Interviewer: The target is an FMN-dependent NADH-azoreductase from Eubacteriales: MKLLFINSCVRAESRTLQLCRAYMEGLQKEWTIQEVDLQKESLMPYTEQMLEKRAADIQNHDYSAPGFQYAREFALADAVLIGAPYWDLSFPSSLKVYFEHICVNGITFRYSEAGLPVPMCRARELMYITTCGGYIGERNSADQYIRDLCGMFGIGKVRFFAAEGLDIAENNAALIMAGAKNELSKL

The starting binder is a nanobody: QVQLQESGGGLVQAGGSLRLSCAASGRTGFIFYVGWFRQAPGKEREFVAAIGWSSGRTYDADSVKGRFAISRDNAKNTVYLQMNSLKPEDTAVYYCAAQIVRSTTTPAENYQYWGQGTQVTVSS

Here is the predicted structure of the unmutated complex.
């Protein structure tokens, strides 16, 4: 079974990346991990020319086009892990760019005759792991956005884990991180 | 680790009331939801109610809506299930459960930690 690990972490010492590794280390041996490290990918926000090429390729049903590589990989994954630190009430912008490249009509979803999205992804579950210097609170637009995308993709089991308060002076960040790694490795 | 301890079960006549308690200890800071489930003999475990650990938002099964109320005491790390207008069909072992990895509230498999259960028996 294939786990697609979407790594939006920036720093080598990323606390979110450490949690993702703890989660993956707890996985059963039948899982093969495919990492998409967004710092190493050549993904860019769409320009007008890129949108024209994309539209033409979709119109011609050319789903093997190189620009759809990420959408094809996402559609064929058996499960998804997203590692993304909590930045500015959301996730890093590189992850948004990645999402724009995978939401492709004819690959990850399609439209019915009534104009409603119909899922085309294989994945049954997604785990979203974040770390936050403060506390996220009741509003979590990042989690809600990812859940809404999973609705379009047909991913029914969407899970979210956060290690919070890591920059709060009264807290013991090392203890929070050790606890978080321990919980994630047991899943 | 999260530890959960239920209390408050017992024998009660139909139409009566009970309040169950679930005391949480350990790494309670990771809890998203606390839920109550019940299991009658020969039946599968059934969702009863859940509460958001931080938000206080409540979720109720249709079978208990209007009769049961879930609440949380922030100072005591304790969740309560107030059960009113009890019926013989409410007879079951009631389990408290904690969800530390957020997902939907009703499936039992979404909860990572479980108490040992407390018996509620409603006589006619």
């Amino acid at each position: 079974m294939k786990l697609l690990f979407i790594n939006s972490c920036v720093r080598a010492e990323s606390r979110t990346l450490q949690l993702c590794r703890a989660y993956m280390e707890g996985l059963q041996k039948e899982w093969t991990i495919q990492e998409v490290d967004l710092q190493k990918e050549s993904l860019m926000p769409y320009t007008e020319q890129m949108l024209e090429k994309r539209a033409a390729d979709i119109q011609n049903h050319d789903y093997s086009a190189p620009g759809f590589q990420y959408a094809r990989e996402f559609a064929l994954a058996d499960a998804v892990l997203i590692g993304a630190p909590y930045w500015d009430l959301s996730f890093p912008s590189s992850l948004k760019v990645y999402f724009e490249h995978i939401c492709v009509n004819g690959i990850t979803f399609r439209y019915s005759e009534a104009g409603l999205p119909v899922p085309m992804c294989r994945a049954r579950e997604l785990m979203y792991i974040t770390t936050c210097g403060g506390y996220i609170g009741e509003r979590n637009s990042a989690d809600q956005y990812i859940r809404d995308l999973c609705g379009m993709f047909g991913i029914g089991k969407v899970r979210f884990f956060a290690a919070e308060g890591l920059d709060i002076a009264e807290n013991n960040a090392a203890l929070i991180m050790a606890g978080a790694k321990n919980e994630l490795s047991k899943l | 680790q999260v530890q959960l301890q239920e209390s408050g079960g017992g024998l009660v006549q139909a139409g009566g009331s009970l309040r169950l308690s679930c005391a949480a200890s350990g790494r309670t800071g990771f809890i998203f939801y606390v839920g109550w489930f019940r299991q009658a003999p020969g039946k599968e475990r059934e969702f009863v109610a859940a509460i958001g650990w931080s938000s206080g938002r409540t979720y109720d099964a249709d079978s208990v809506k209007g009769r049961f109320a879930i609440s949380r005491d922030n100072a005591k790390n304790t969740v309560y299930l107030q059960m009113n207008s009890l019926k013989p069909e409410d007879t079951a072992v009631y389990y408290c459960a904690a969800q530390i990895v957020r997902s939907t509230t009703t499936p039992a498999e979404n909860y990572q930690y479980w108490g040992q259960g407390t018996q509620v028996t409603v006589s006619s």

Where is the site?

Designer: It spans the target's strand residues Lys157 to Glu164, a helical stretch from Ile176 to Lys186, and neighbours including Glu138, Asp143 and Arg147. All structures and binding outcomes here are computed, not measured. Numbering runs sequentially along each chain rather than following an antibody scheme.

Interviewer: What does Tyr113Asp do in the binder's CDR3?

Designer: The starting design has no reliable placement, so Tyr113 has no assignable partners. The variant underperforms in silico. It cannot be placed either, so contacts offer no explanation. The starting design remains the current lead, on which changes are made.

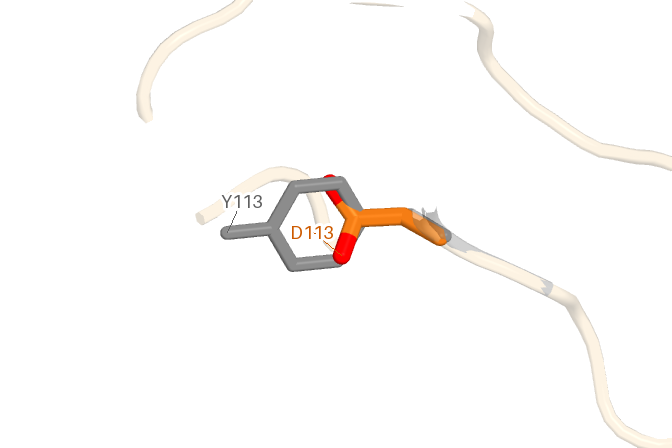
Tyr113Asp, with the old binder overlaid on the new pose, shows the old side chain gray and the new orange, with no target residue (otherwise blue) close enough to draw. Here and below, any dashes link polar atoms that lie close in one sampled model; the text follows the consensus of the predictions, so the two can differ.

Interviewer: And Phe32Tyr in CDR1 with Ser54Arg in CDR2?

Designer: Neither old residue has dependable contacts. The pair outperforms the start in silico and becomes the current lead. Tyr32 rests against target Phe160, and Arg54 forms a salt bridge with target Glu164. Aromatic packing and charge pairing may help settle the binder, though neither change can be credited alone.

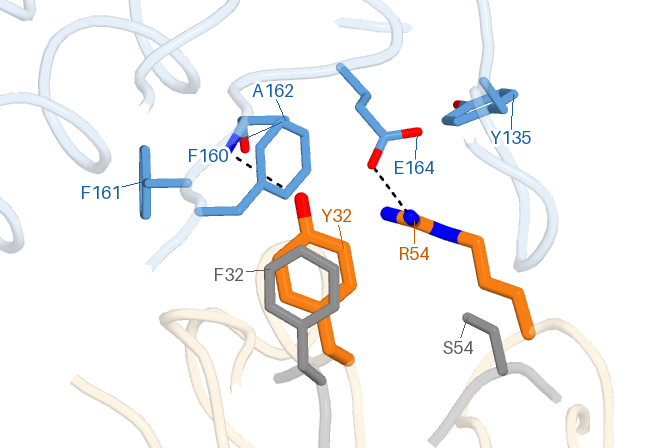
Phe32Tyr and Ser54Arg beside target Tyr135, Phe160 and Glu164.

Interviewer: What about Ser55Gly in CDR2?

Designer: Ser55 lies against target Glu138 and hydrogen-bonds to it. The computed result is about level, so serine stays. Glycine only grazes Glu138, suggesting that the hydrogen bond contributes little.

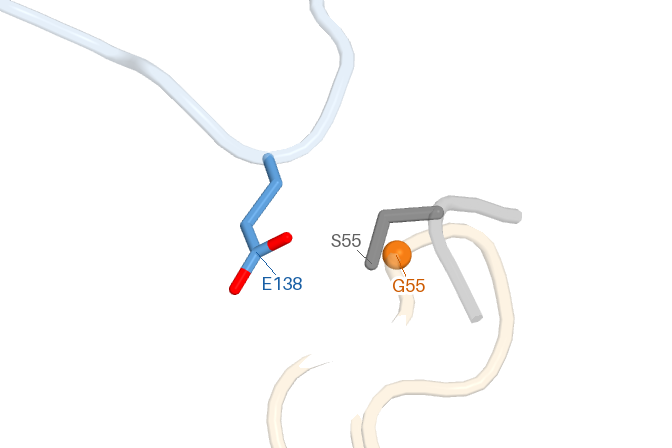
Ser55Gly beside target Glu138.

Interviewer: How does Arg54Phe fare?

Designer: Arg54 supplies the salt bridge to target Glu164. This variant underperforms badly in silico and is dropped. It has no trustworthy pose, plausibly because a nonpolar ring is a poor partner for an acidic patch.

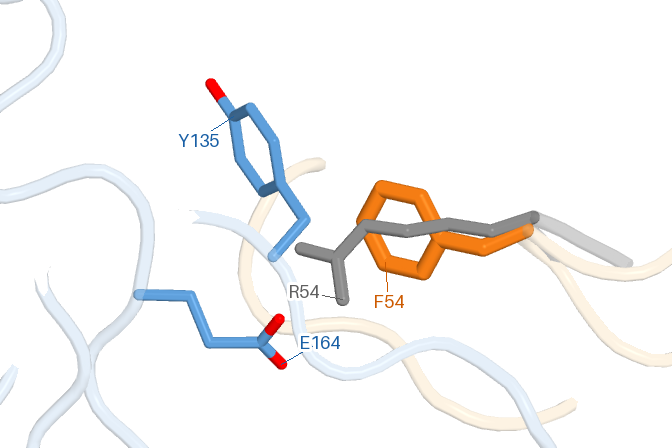
Arg54Phe overlaid on the earlier pose, with target Tyr135 and Glu164.

Interviewer: Suppose Phe30Ile in CDR1 comes with Gly52Ile in CDR2?

Designer: Phe30 nestles between the target's strand and helix, touching Phe161, Ile176, Gly179, Ala180 and Glu183; Gly52 has no consistent partner. In silico, the pair underperforms by a wide margin and is discarded. No reliable placement remains. Losing the ring or crowding position 52 could each be responsible.

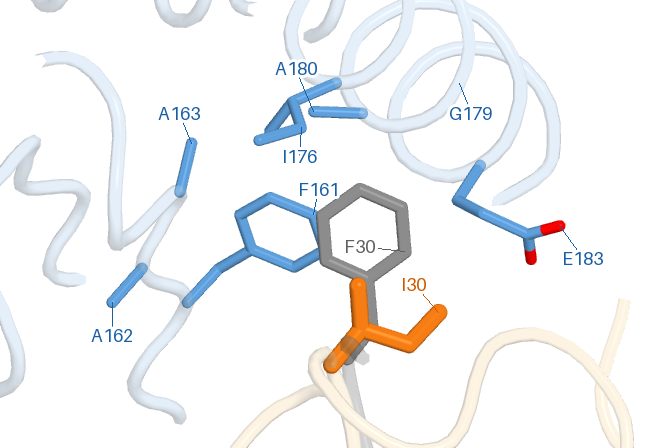
Phe30Ile among target Phe161, Ile176, Gly179, Ala180 and Glu183.

Interviewer: What happens with Ser103Asp in CDR3?

Designer: Ser103 hydrogen-bonds to the backbone of target Val158. The variant outperforms the current lead in silico and replaces it. Asp103 makes a salt bridge with target Lys157 and lies against Arg159, so a negative charge appears to suit this basic stretch of strand.

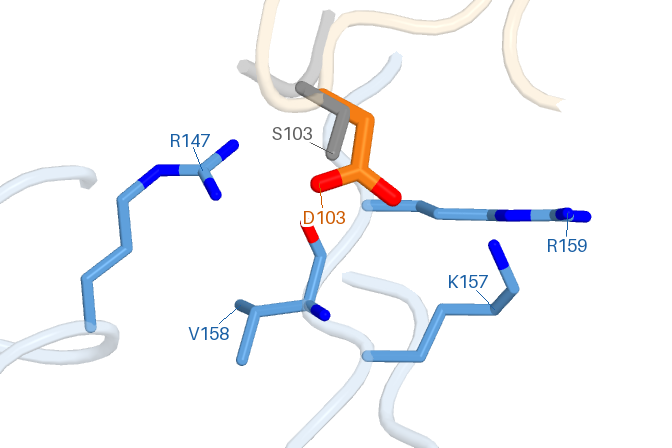
Ser103Asp with target Arg147, Lys157, Val158 and Arg159.

Interviewer: And Arg102Phe with Tyr113His, both in CDR3?

Designer: Arg102 pairs with target Asp143, lies against Phe160, and hydrogen-bonds through its backbone to Phe160 and the similarly charged Arg147. Tyr113 leans on target Glu183 and hydrogen-bonds to it and Lys186. The combination underperforms in silico and is not kept. Phe102 retains the backbone bonds and packing but loses the salt bridge, His113 bonds only to Glu183, and binder Asp103 leaves target Arg159. Lost polar contacts at either position may be the cost.

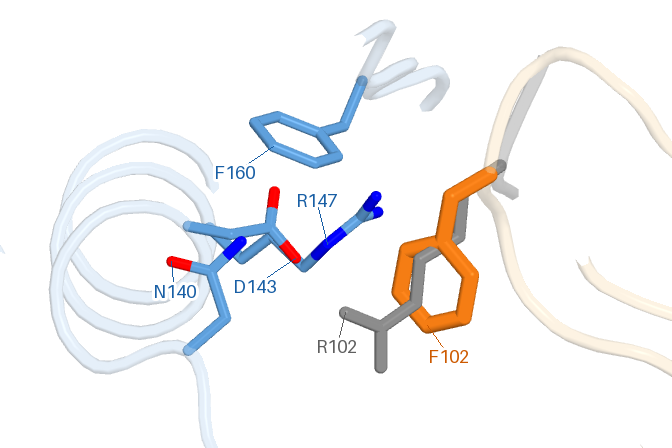
Arg102Phe with target Asn140, Asp143, Arg147 and Phe160.

Interviewer: What if Ser55Gly is paired with Glu109Arg in CDR3?

Designer: Ser55 now only brushes target Glu138, and Glu109 has no regular contact. The variant roughly ties in silico, and neither change is retained. Arg109 approaches target Lys157, another positive charge, while binder Gly56 gains a backbone hydrogen bond to Glu138 and binder Arg102 settles against target Arg147. These effects may cancel, or simply be small.

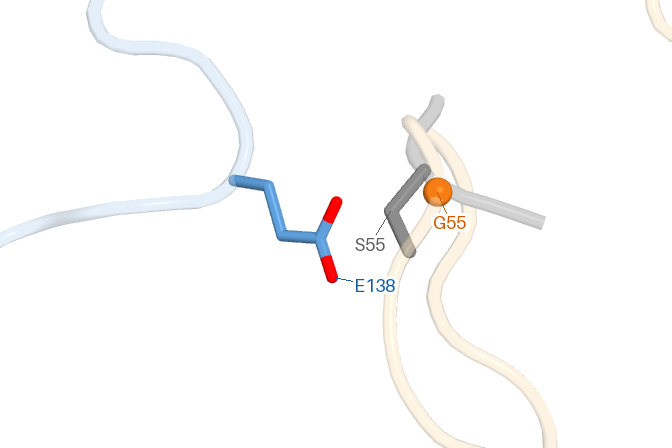
Ser55Gly near target Glu138.

Interviewer: How about Phe30Gln alone?

Designer: Phe30 fills the largely hydrophobic space between target Phe161 and the helix. Glutamine underperforms heavily in silico, so phenylalanine stays. Gln30 merely skims target Phe161, Ala162 and Ala163, and binder Tyr113 loses its bond to target Lys186. A flexible polar side chain apparently cannot replace the ring's broad packing surface.

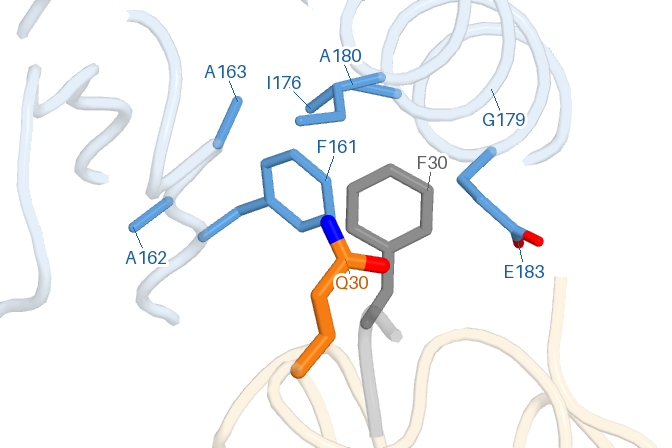
Phe30Gln with target Phe161, Ala162, Ala163, Ile176 and Glu183.

Interviewer: And Phe30Val together with Tyr113Phe?

Designer: Phe30 occupies that same space, while Tyr113 hydrogen-bonds to target Glu183 and Lys186. This variant greatly underperforms in silico and is set aside. Its position on the target becomes uncertain. Valine is smaller and Phe113 lacks the hydroxyl, so either could contribute.

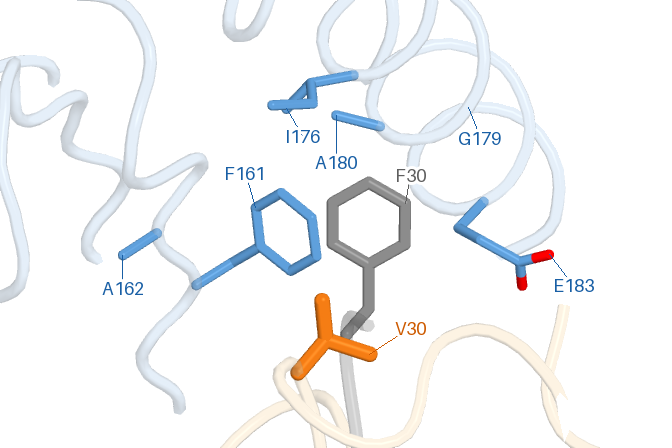
Phe30Val among target Phe161, Ile176, Ala180 and Glu183.

Interviewer: What does Tyr32Asn do?

Designer: Tyr32 rests on target Phe160 and, in the current lead, hydrogen-bonds to the backbone of Ala162. Asparagine underperforms in silico and is not adopted. It scarcely reaches Phe160. The lost contacts may matter here, though that does not establish that a ring is required.

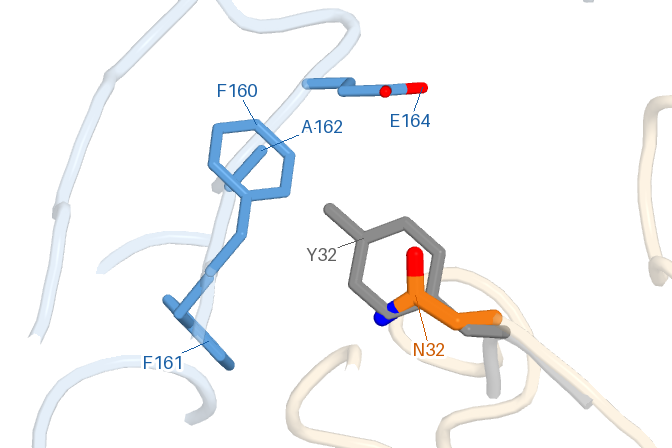
Tyr32Asn beside target Phe160, Phe161, Ala162 and Glu164.

Interviewer: What about Asp103Tyr?

Designer: Asp103 pairs with target Lys157 and touches Arg159. In silico the variant underperforms, so aspartate remains. Tyr103 lies along target Lys157 to Arg159 and bonds to the Gly156 backbone. Binder Gln1 and Arg27 gain contacts with target Glu183 and Leu175 respectively, while binder Arg102 loses its backbone bond to target Arg147. The added contacts seem not to repay the lost charge pair.

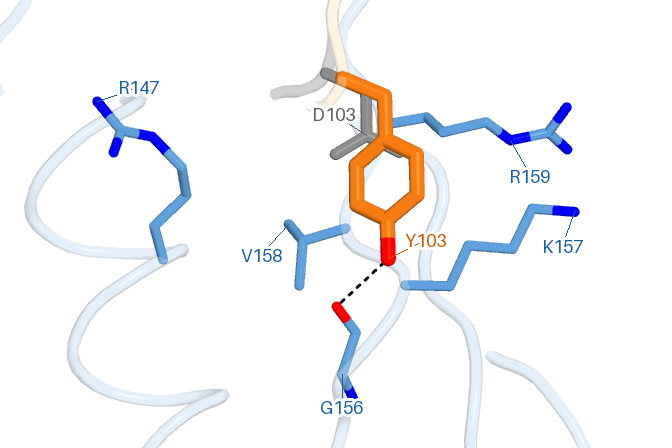
Asp103Tyr with target Gly156, Lys157, Val158 and Arg159.

Interviewer: And Tyr32Arg with Asp103Trp?

Designer: Tyr32 contacts target Phe160 and Ala162, and Asp103 contacts target Lys157 and Arg159. Together the changes underperform severely in silico and are dropped. No credible pose emerges. Removing the acid probably hurts, but its effect cannot be separated from that of Arg32.

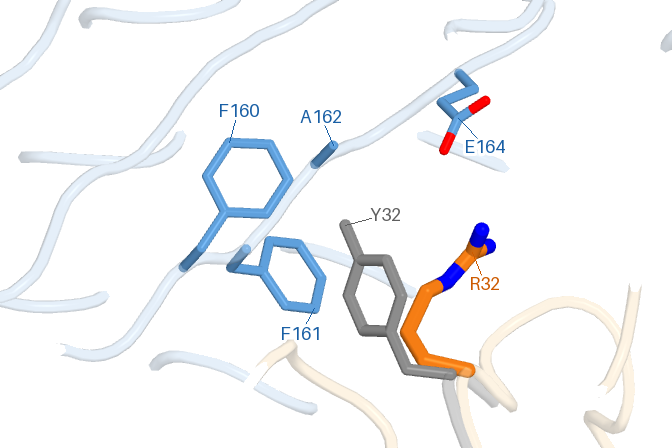
Tyr32Arg overlaid on the earlier pose, with target Phe160, Ala162 and Glu164.

Interviewer: How does Arg54Lys compare?

Designer: In the current lead's model, Arg54 lies against target Tyr135 rather than pairing with Glu164. Lysine performs about equally in silico, and arginine is retained. Lys54 makes a salt bridge to Glu164, while binder Arg102 loses its backbone bond to target Arg147. Given the phenylalanine result, a long, positive side chain seems to be what suits this position.

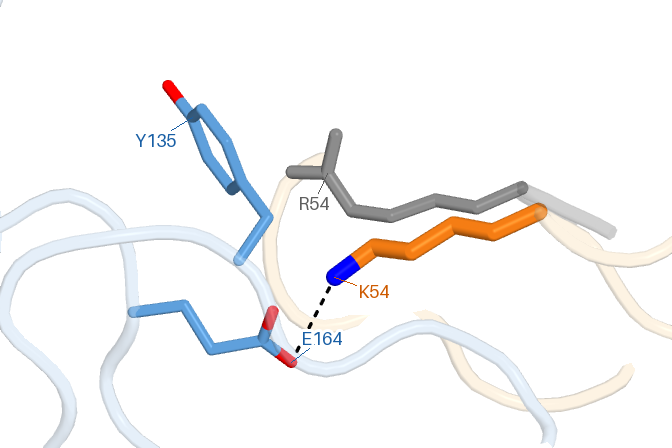
Arg54Lys with target Tyr135 and Glu164.

Interviewer: What happens with Arg27Tyr in CDR1?

Designer: Arg27 sits on the target helix, touching Gly179, hydrogen-bonding to Asn182 and pairing with Glu183, close to the positive Lys186. Tyrosine outperforms it in silico, giving a new current lead. Tyr27 presses against target Ile176, and binder Phe30 gains contact with target Ala163. Hydrophobic packing and relief of charge repulsion may outweigh the lost polar bonds.

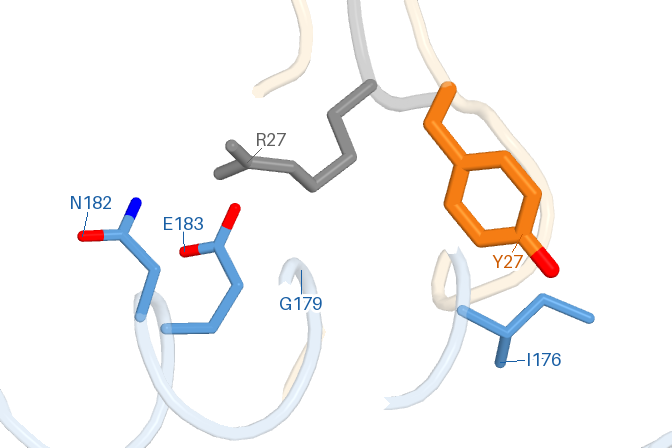
Arg27Tyr with target Ile176, Gly179, Asn182 and Glu183.

Interviewer: And Arg102Ile?

Designer: Arg102 has its salt bridge to target Asp143, backbone bonds to Arg147 and Phe160, and packing against Phe160. The variant underperforms sharply in silico and is rejected. Isoleucine preserves the backbone bonds and the packing, which points to the salt bridge as the important loss. The earlier variant carrying Phe102 lacks it too.

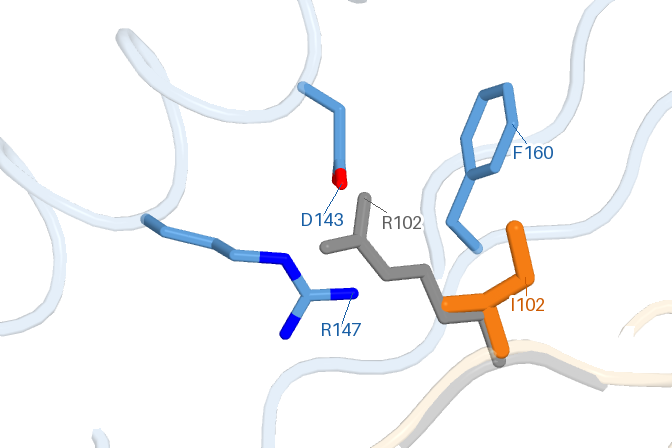
Arg102Ile with target Asp143, Arg147 and Phe160.

Interviewer: What about Tyr32Glu with Gly52Ser?

Designer: Tyr32 lies against target Phe160, and Gly52 has no persistent partner. The pair outperforms the current lead in silico and is carried forward. Glu32 hardly meets Phe160, and Ser52 makes no lasting target contact. Binder Arg54 gains a hydrogen bond to the backbone of target Gly137, while binder Arg102 loses its backbone bond to target Arg147. The loops may shift, but the contacts do not clearly explain the gain or assign it to either change.

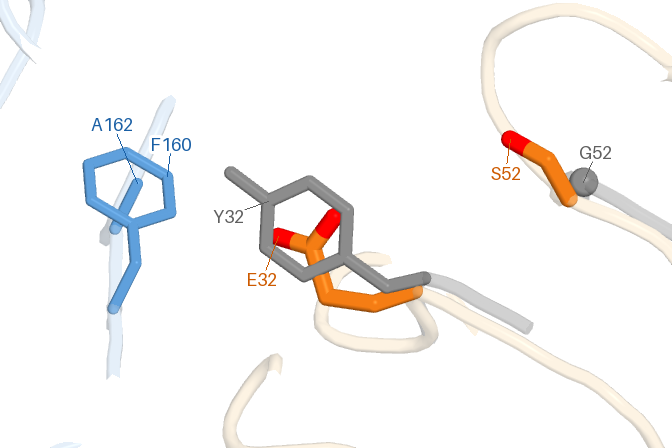
Tyr32Glu and Gly52Ser with target Phe160 and Ala162.

Interviewer: Which design is best overall?

Designer: That last variant, which far outperforms the start in silico and has a confidently predicted interface. It carries Arg27Tyr, Phe32Glu, Gly52Ser, Ser54Arg and Ser103Asp.

Its sequence is: QVQLQESGGGLVQAGGSLRLSCAASGYTGFIEYVGWFRQAPGKEREFVAAISWRSGRTYDADSVKGRFAISRDNAKNTVYLQMNSLKPEDTAVYYCAAQIVRDTTTPAENYQYWGQGTQVTVSS

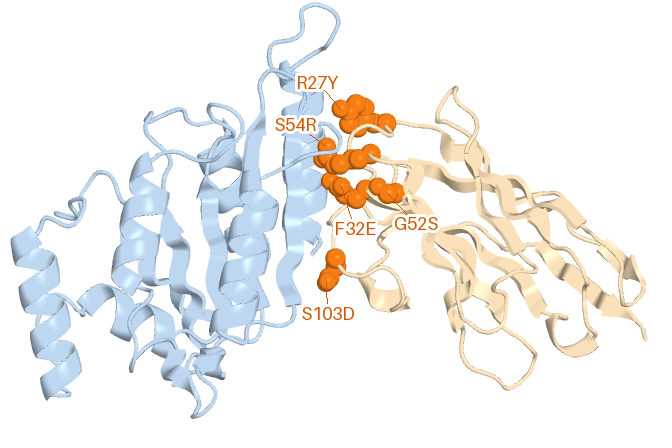
The final complex, with the target pale blue, the binder pale orange and side chains that differ from the start as orange spheres.

Interviewer: So what does this target want from a binder?

Designer: The predictions favor aromatic packing flanked by matched charges. Binder Phe30 fits between target Phe161 and the helix, with Tyr27 against target Ile176. Binder Ile100 and Val101 add hydrophobic contact, though neither is varied. Tyrosine is favored at binder position 113, bonding to target Glu183 and Lys186, but its replacements come only in paired changes or without a reliable pose.

For charge, the models prefer binder Arg102 opposite target Asp143, binder Asp103 opposite target Lys157, and arginine or lysine at binder position 54 near target Glu164. Binder position 55 tolerates glycine, while position 32 has no simple rule.

The predictions argue against smaller or polar replacements for Phe30, and against hydrophobic or aromatic residues at 54, 102 and 103. Yet a salt bridge is not always worth keeping: at binder position 27, where arginine also sits near a like charge, they favor tyrosine.